Designing a minibinder against the endoribonuclease YbeY

How can a small helical protein hold a surface that mixes acidic side chains with aromatic and aliphatic ones, many of them on loops? Covering nonpolar groups is generally favourable, but burying a charge without a partner is costly. This site on YbeY, an endoribonuclease from Alphaproteobacteria, poses that problem for a 75-residue minibinder.

Target sequence: MSDDVPSTIEAPLGAALAEPEPEPGDLSIALVVREGVWPDEAVGESALVQAAKAAFAAAADGARKAGLIAEGPYEVSILLTGDDEIRTLNRDYRDKDSATNVLSFPAGESFALPGEPAALGDIVLSFDTLAREAEAQGLSLHDHAVHLVIHGMLHLLGFDHMEEEEAAEMERLETALLQRFGIADPYADPPLSQNSEISG

Starting binder sequence: MSLEERKRRVVEISAEAVKEVSRAIEESEDEELKAELYELGREYREINKEANALVRMKDPRLGERILDELERLLQ

Computed backbone of the complex, before any changes:
């Protein structure tokens, strides 16, 4: 027999009075750290959670009007892990036996119980790959991870960079969102350094 | 039944189960019954989520083992 409880008993940890149920249009983030030495700001009420919510707030209404997502509310999981786990996921789901910086897994058509969010999808980041990329590009791990979470969120919301016009729109939105976090435009011409390539 | 038909069936059955449980929750005024319905609904939702991920999985051996387990849980 399982001990099922009302949603009020599952209030968020660490909050004095957390919101017990999401509202329509809300985004809930489940951030899980499995591997890596991530900055303290990346865990809990972190910049990564804020970045995901900012991307959702910026893009969800357009995605709903385009029929790419429903009204909501939604939830997203962000898994912070390492090269071994992301390599396994990349192989099993993308047929690529290699590590990568980020993977996004749209949930597809998802169903929710009354008062609970539907799944939008999952974002997976590799500490090992992000750390190497950040060092090579002169970025902090924090700034690089924020960018990749924004990028992953836009993919979960149905953005696709296969077409030149949509890619340009996606890049403009990413740049605008990053500026709110004090992060330089990743698509500007670097004076003496190279731009990172993001896969995922 | 082919592997692809089995995957589609698990997605369909679990999705319908979530919808049926959701209707029962909305119609119930019995808080103890609603708590049981939420627990059951969450189990079907997880099965549905995993079934949808299975459709995208490239490894056929791992995919079939997961499918066997999902079919068992829906029985």
């Amino acid at each position: 027999m399982s001990d099922d409880v009302p949603s009020t008993i599952e209030a968020p940890l660490g909050a004095a009075l957390a919101e017990p149920e999401p509202e329509p249009g809300d985004l809930s983030i489940a951030l899980v750290v499995r591997e890596g030495v991530w900055p303290d700001e990346a865990v809990g009420e972190s910049a990564l959670v804020q970045a995901a919510k900012a991307a959702f707030a910026a893009a969800a209404d357009g995605a709903r009007k385009a029929g790419l997502i429903a009204e909501g509310p939604y939830e997203v999981s962000i898994l912070l892990t390492g090269d071994d786990e992301i390599r396994t996921l990349n192989r099993d789901y993308r047929d690529k036996d290699s590590a990568t910086n980020v993977l996004s897994f749209p949930a597809g058509e998802s169903f929710a119980l009354p008062g609970e969010p539907a799944a939008l999808g999952d974002i997976v980041l590799s500490f090992d790959t992000l750390a190497r990329e950040a060092e090579a590009q002169g970025l902090s791990l924090h700034d690089h991870a924020v960018h990749l979470v924004i990028h992953g969120m836009l993919h979960l919301l149905g953005f696709d960079h296969m077409e030149e016009e949509e890619a340009a729109e996606m890049e403009r939105l990413e740049t605008a969102l990053l500026q709110r976090f004090g992060i330089a435009d990743p698509y500007a011409d670097p004076p003496l350094s190279q731009n990172s390539e993001i896969s995922g | 039944m082919s592997l692809e038909e089995r995957k589609r069936r698990v997605v369909e059955i679990s999705a319908e189960a979530v919808k049926e449980v959701s209707r029962a929750i909305e119609e119930s005024e019995d808080e103890e019954l609603k708590a049981e319905l939420y627990e059951l609904g969450r189990e079907y939702r997880e099965i549905n989520k995993e079934a949808n991920a299975l459709v995208r999985m490239k490894d056929p051996r791992l995919g079939e083992r997961i499918l066997d387990e999902l079919e068992r849980l829906l029985q």

Every structure and binding outcome described here is computed rather than measured. Mutations are always in the binder, and each variant is built from and compared with the running best, initially the starting design.

Q: True or false: D59P strengthens predicted binding.

A: False; predicted binding is essentially unchanged. The binder's loop residue Asp59 lies near the like-charged target Asp92. Proline removes that charge and rests against Asp92, while neighbouring binder residues gain contacts with target Tyr93, Arg94 and Asp95. These apparent gains bring no clear benefit, so Asp59 stays.

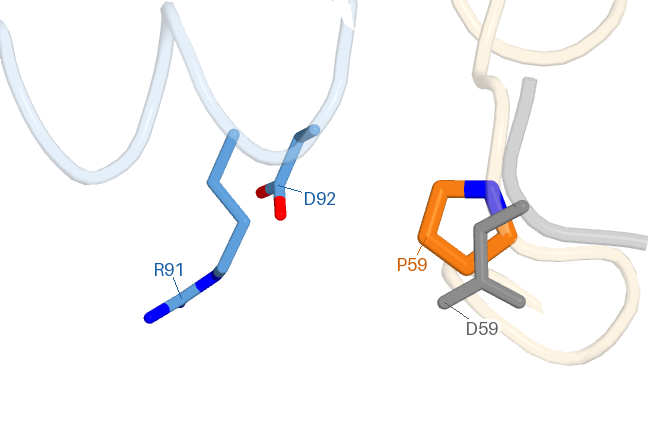
D59P beside target Arg91 and Asp92, with the old side chain gray, the new one orange and target residues blue. Dashes in these pictures mark polar contacts in a single prediction; some don't hold up in repeat predictions, and the text doesn't count them.

Q: Does R42M weaken or strengthen the binder's modelled grip?

A: It weakens it. Arg42, on binder helix 2, forms a salt bridge with target Glu116. Methionine touches target Leu113 instead, and the binder shifts, taking its Lys58 away from target Asp92 and Tyr93. The new nonpolar contacts probably cannot repay these losses.

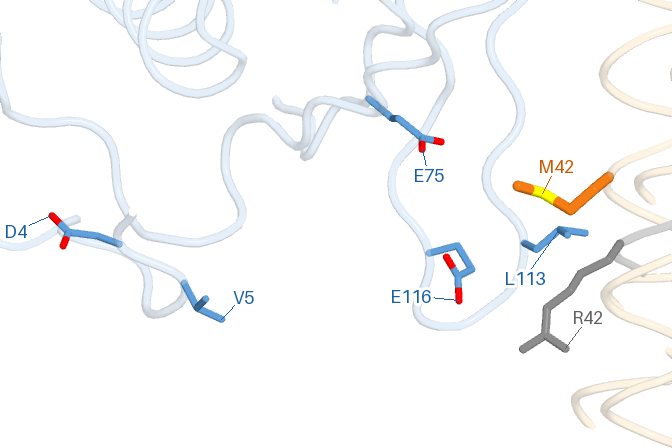
R42M with target Glu75, Leu113 and Glu116.

Q: Is complex formation favoured or disfavoured by V18I with I25M?

A: Strongly disfavoured, in the prediction. On binder helix 1, Val18 lies against target Phe111, and the binder's Ile25 against target Pro114. The variant cannot be placed reliably on the target. Larger or longer side chains may disturb the fit, but neither mutation can be singled out.

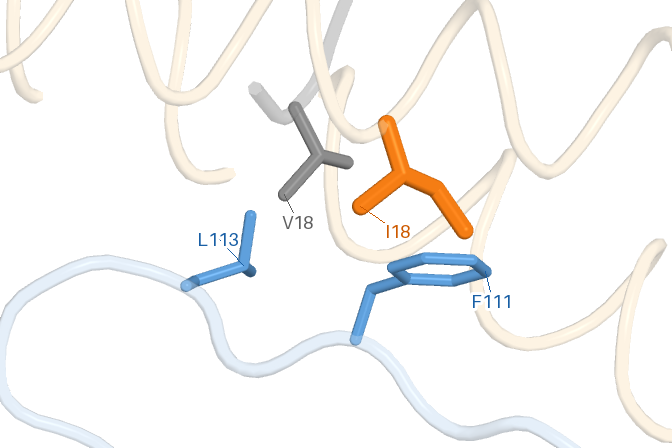
V18I with target Phe111 and Leu113.

Q: Is binding impaired by I25V?

A: Yes, predicted binding is impaired. Valine still meets target Pro114, but the binder moves: its Lys49 and Asn52 gain contacts around target Ala107 and Gly108, while its Lys58 leaves target Asp92 and Tyr93. Removing a single carbon apparently changes how the whole binder sits.

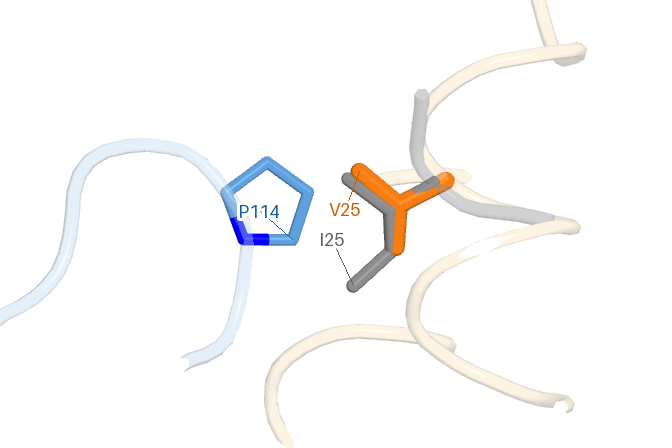
I25V beside target Pro114, with the old binder overlaid on the new pose.

Q: True or false: A35T with Y38A strengthens binding.

A: False; computed binding gets weaker. On binder helix 2, position 35 has no steady target contact with either side chain. The binder's Tyr38 lies against target Leu113 and Glu116 and hydrogen-bonds to the backbone of Pro114, whereas alanine hardly reaches this loop. The pose shifts too. Losing the tyrosine is the likelier cause, though it is not tested alone.

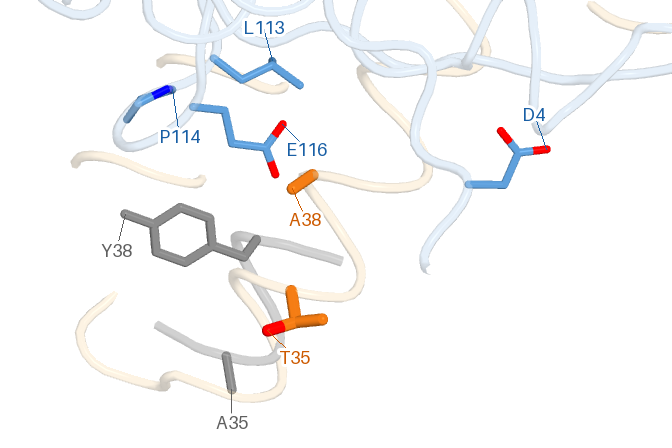
Y38A and A35T with target Leu113, Pro114 and Glu116.

Q: Do A53G and K58R together weaken or strengthen the grip?

A: They greatly weaken the predicted grip. The binder's Ala53, on helix 2, grazes target Tyr93, and its loop residue Lys58 contacts target Asp92 and Tyr93, with a backbone-to-backbone hydrogen bond to Asp92. No dependable pose emerges for the variant. Glycine may loosen the helix, or arginine may fit the loop poorly.

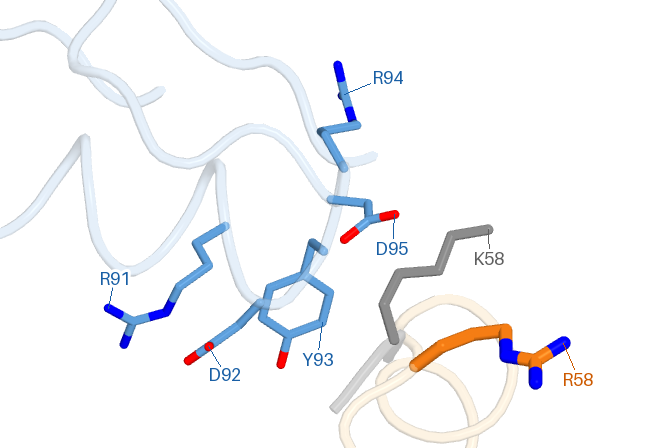
K58R overlaid on the earlier pose, beside target Arg91 through Asp95.

Q: Is complex formation favoured or disfavoured by S22D with R56Y?

A: It is predicted to be heavily disfavoured. Ser22, on binder helix 1, touches target Pro114, and Arg56, on binder helix 2, hydrogen-bonds to the backbone of target Pro106. The variant's placement is uncertain, so its contacts are unknown. A charge against proline and a lost hydrogen bond are both plausible costs.

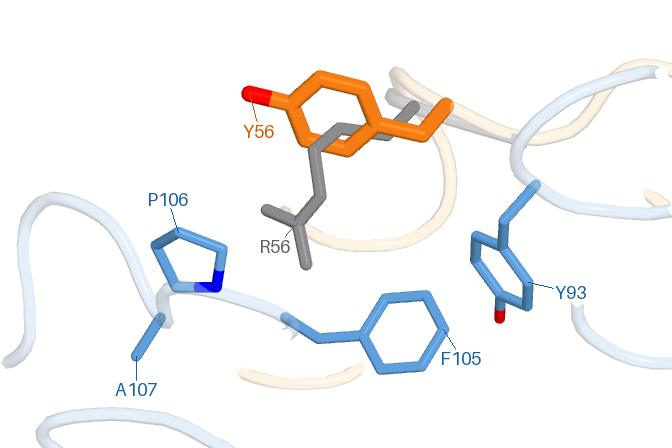
R56Y overlaid on the earlier pose, with target Tyr93, Phe105, Pro106 and Ala107.

Q: Is binding impaired by R45M?

A: No, modelled binding is preserved. Arg45, on binder helix 2, pairs with target Glu75 and hydrogen-bonds to the backbone of target Pro117. In a shifted pose, methionine lies against target Leu113 instead, and this nonpolar contact may offset the polar losses. The starting design remains the running best.

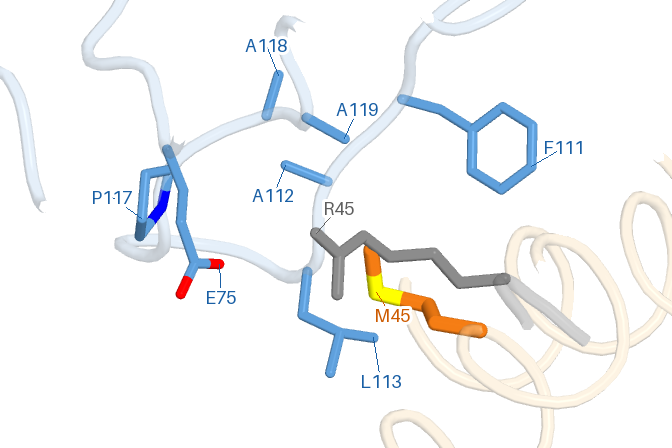
R45M with target Glu75, Leu113 and Pro117.

Q: True or false: A53L strengthens binding.

A: True, predicted binding improves. Where alanine only brushes target Tyr93, leucine reaches from helix 2 to both Tyr93 and target Phe105, probably shielding their rings from water. The binder resettles: its Glu50 and Leu54 engage Tyr93, its Leu62 meets target Asp95, and its Lys58 loses its hold. A53L is carried forward.

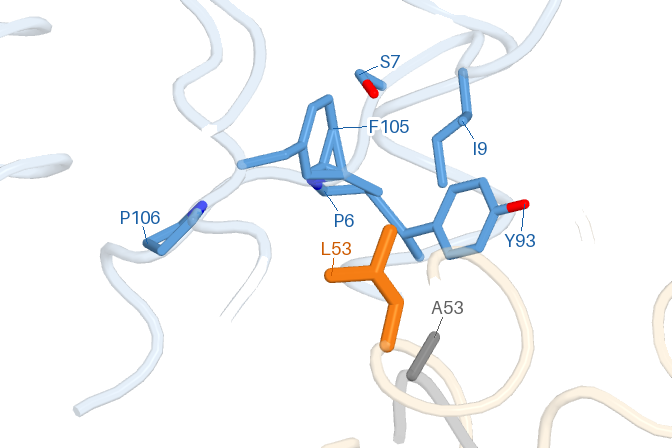
A53L with target Tyr93, Phe105 and Pro106.

Q: Does I66Y weaken or strengthen the grip?

A: It weakens the computed grip. In the running best, Ile66 on binder helix 3 sits against target Asp92 and Tyr93. Tyrosine keeps no steady contact, and the binder's Glu50 loses its hydrogen bond to Tyr93. The ring may be too bulky for the space isoleucine fills.

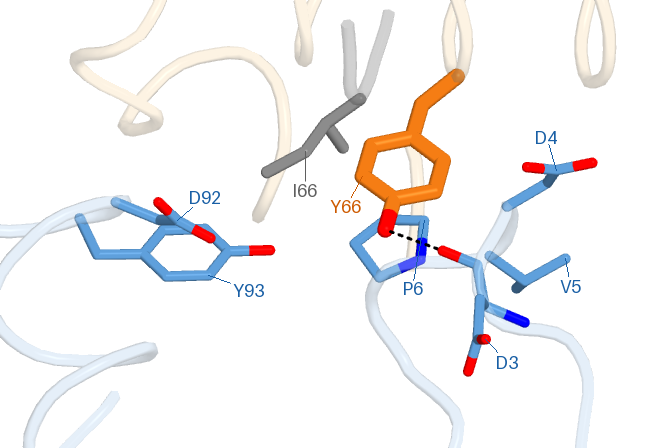
I66Y with target Asp92, Tyr93 and Asp3 through Pro6.

Q: Is complex formation favoured or disfavoured by I25V with E46I?

A: Disfavoured, as modelled. Valine again keeps contact with target Pro114, and position 46 on binder helix 2 has no steady partner before or after. The binder shifts, regaining contacts through its Lys58 but losing those of its Glu50, Leu54 and Leu62. This agrees with the earlier I25V result, although E46I may contribute.

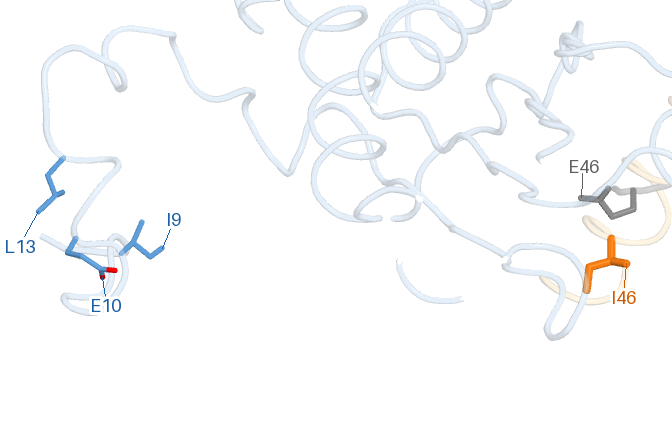
E46I with target Ile9, Glu10 and Leu13.

Q: Is binding impaired by N48K with L62M?

A: Yes, predicted binding is severely impaired. Asn48, on binder helix 2, rests against target Phe111, whereas lysine only skims target Glu109 and Ser110. On binder helix 3, Met62 loses leucine's contact with target Asp95. The binder's Leu54 and Ile66 also disengage as the pose moves. Disturbing two regions at once may explain the large drop.

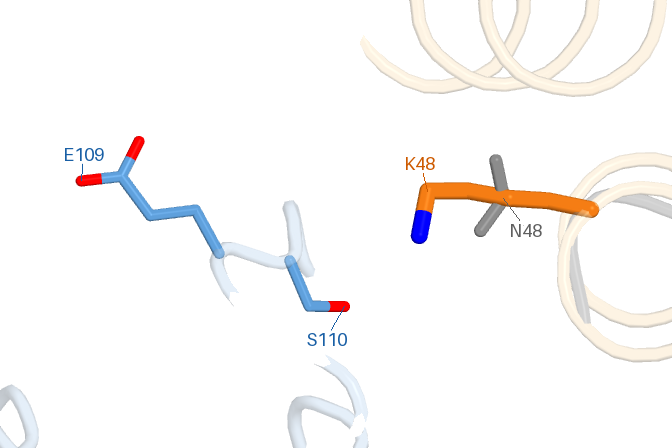
N48K with target Glu109 and Ser110, the old binder overlaid on the new pose.

Q: True or false: R45H with R56F strengthens binding.

A: False; expected binding gets far weaker. In the running best, the binder's Arg45 touches the target only lightly, while its Arg56 hydrogen-bonds to the backbone of target Pro106. The variant has no trustworthy pose. Both variants with a ring at position 56 fare badly, suggesting a poor fit, but each carries a second mutation.

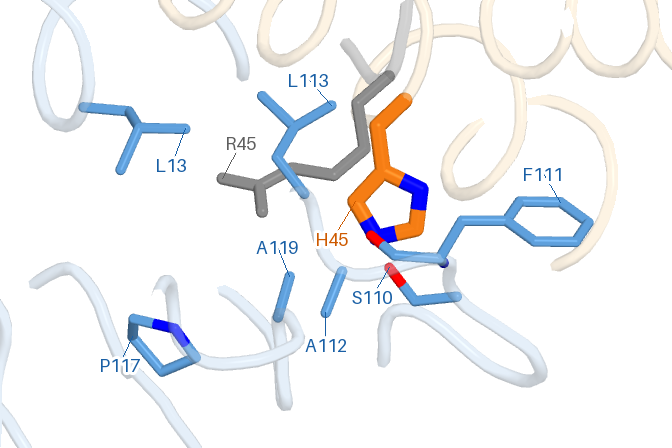
R45H overlaid on the earlier pose, with target Phe111, Leu113 and Pro117.

Q: Do A15I and R56E together weaken or strengthen the grip?

A: They strengthen the predicted grip. On binder helix 1, Ala15 touches target Phe111, while isoleucine lies against target Glu109 and Ser110. The binder's Glu56 gives up arginine's bond to target Pro106 and only grazes Tyr93. In the shifted pose, the binder's Val18 reaches target Leu113 and its Asn48 hydrogen-bonds to the backbone of Glu109, though its Glu50, Leu54 and Leu62 lose contacts. A closer fit along this target loop plausibly outweighs the losses. Both mutations join the running best.

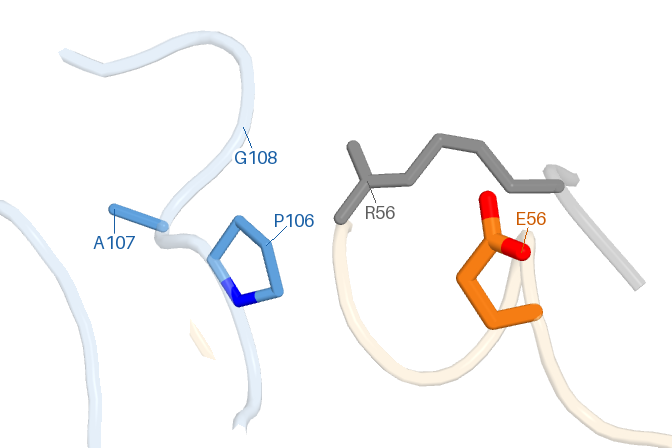
R56E with target Pro106, Ala107 and Gly108.

Q: Is complex formation favoured or disfavoured by R42H with R45K?

A: Disfavoured, by prediction. The binder's His42 touches target Leu113 and Glu116, but offers Glu116 a hydrogen bond in place of a salt bridge. Its Lys45 retains Leu113 and Glu116 but loses arginine's links to target Glu75 and Pro117. Since R45M was tolerated earlier and R42M was not, position 42 may matter more, although the background differs.

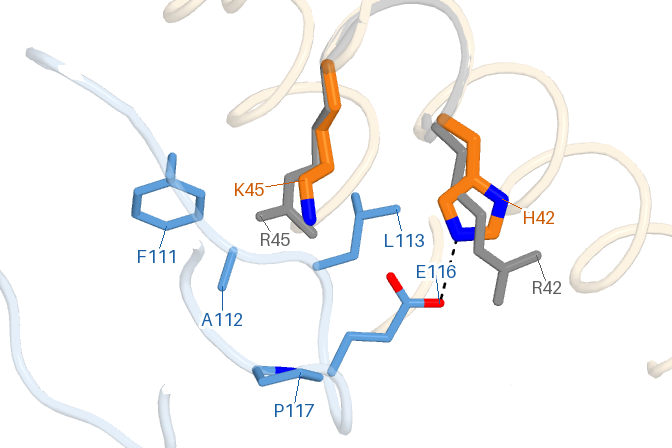
R45K and R42H with target Leu113, Glu116 and Pro117, the old binder overlaid on the new pose.

Q: Is binding impaired by I15A?

A: Yes, computed binding is impaired. Alanine returns to target Phe111, leaving Glu109 and Ser110. The binder's Val18 and Arg45 lose target Leu113, and its Asn48 loses the bond to Glu109. Because the binder keeps Glu56, this reversal isolates a contribution from Ile15, whose bulk probably helps seat the loop. Ile15 stays.

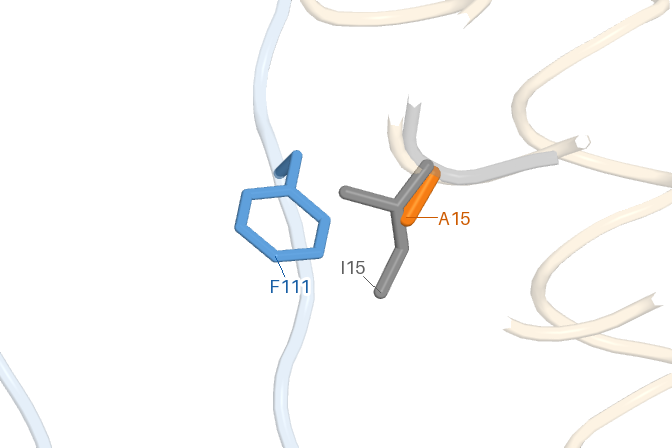
I15A beside target Phe111, with the old binder overlaid on the new pose.

The best design overall carries A15I, A53L and R56E, and is predicted to bind far better than the start, with a confidently modelled interface.

Final binder sequence: MSLEERKRRVVEISIEAVKEVSRAIEESEDEELKAELYELGREYREINKEANLLVEMKDPRLGERILDELERLLQ

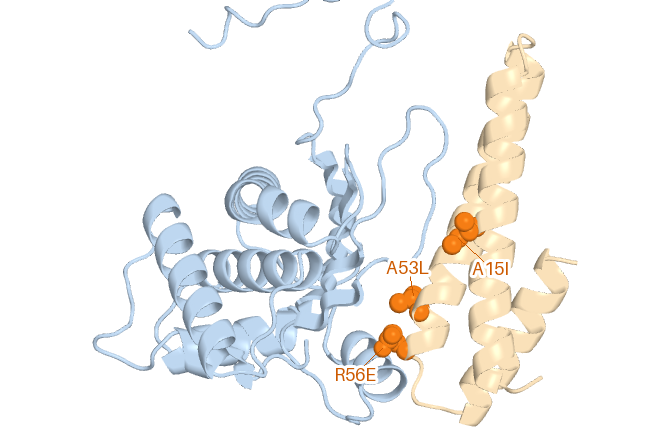
The final complex, with the target pale blue, the binder pale orange and the A15I, A53L and R56E side chains as orange spheres.

The predictions favour a binder that follows the target loop from Ala107 to Pro117 while covering target Tyr93 and Phe105. The best-supported gains come from substantial aliphatic side chains in the binder: leucine at 53 against those rings and isoleucine at 15 against the loop. The binder's Val18, Ser22, Ile25 and Tyr38 line the target's Phe111, Leu113 and Pro114, and its Asn48 and Asn52 hydrogen-bond to the loop's backbone. Its Arg42 and Lys49 supply positive charge for target Glu116 and Asp122, and its Lys58 holds the backbone of target Asp92. Binder position 45 accepts arginine or methionine, at least in the starting design.

The predictions argue against shrinking binder positions 15 or 25, replacing the charge at 42 with methionine, or putting tyrosine at 66. With less certainty, because the mutations come in pairs, they also discourage alanine at 38, lysine at 48, glycine at 53 and aromatic rings at 56.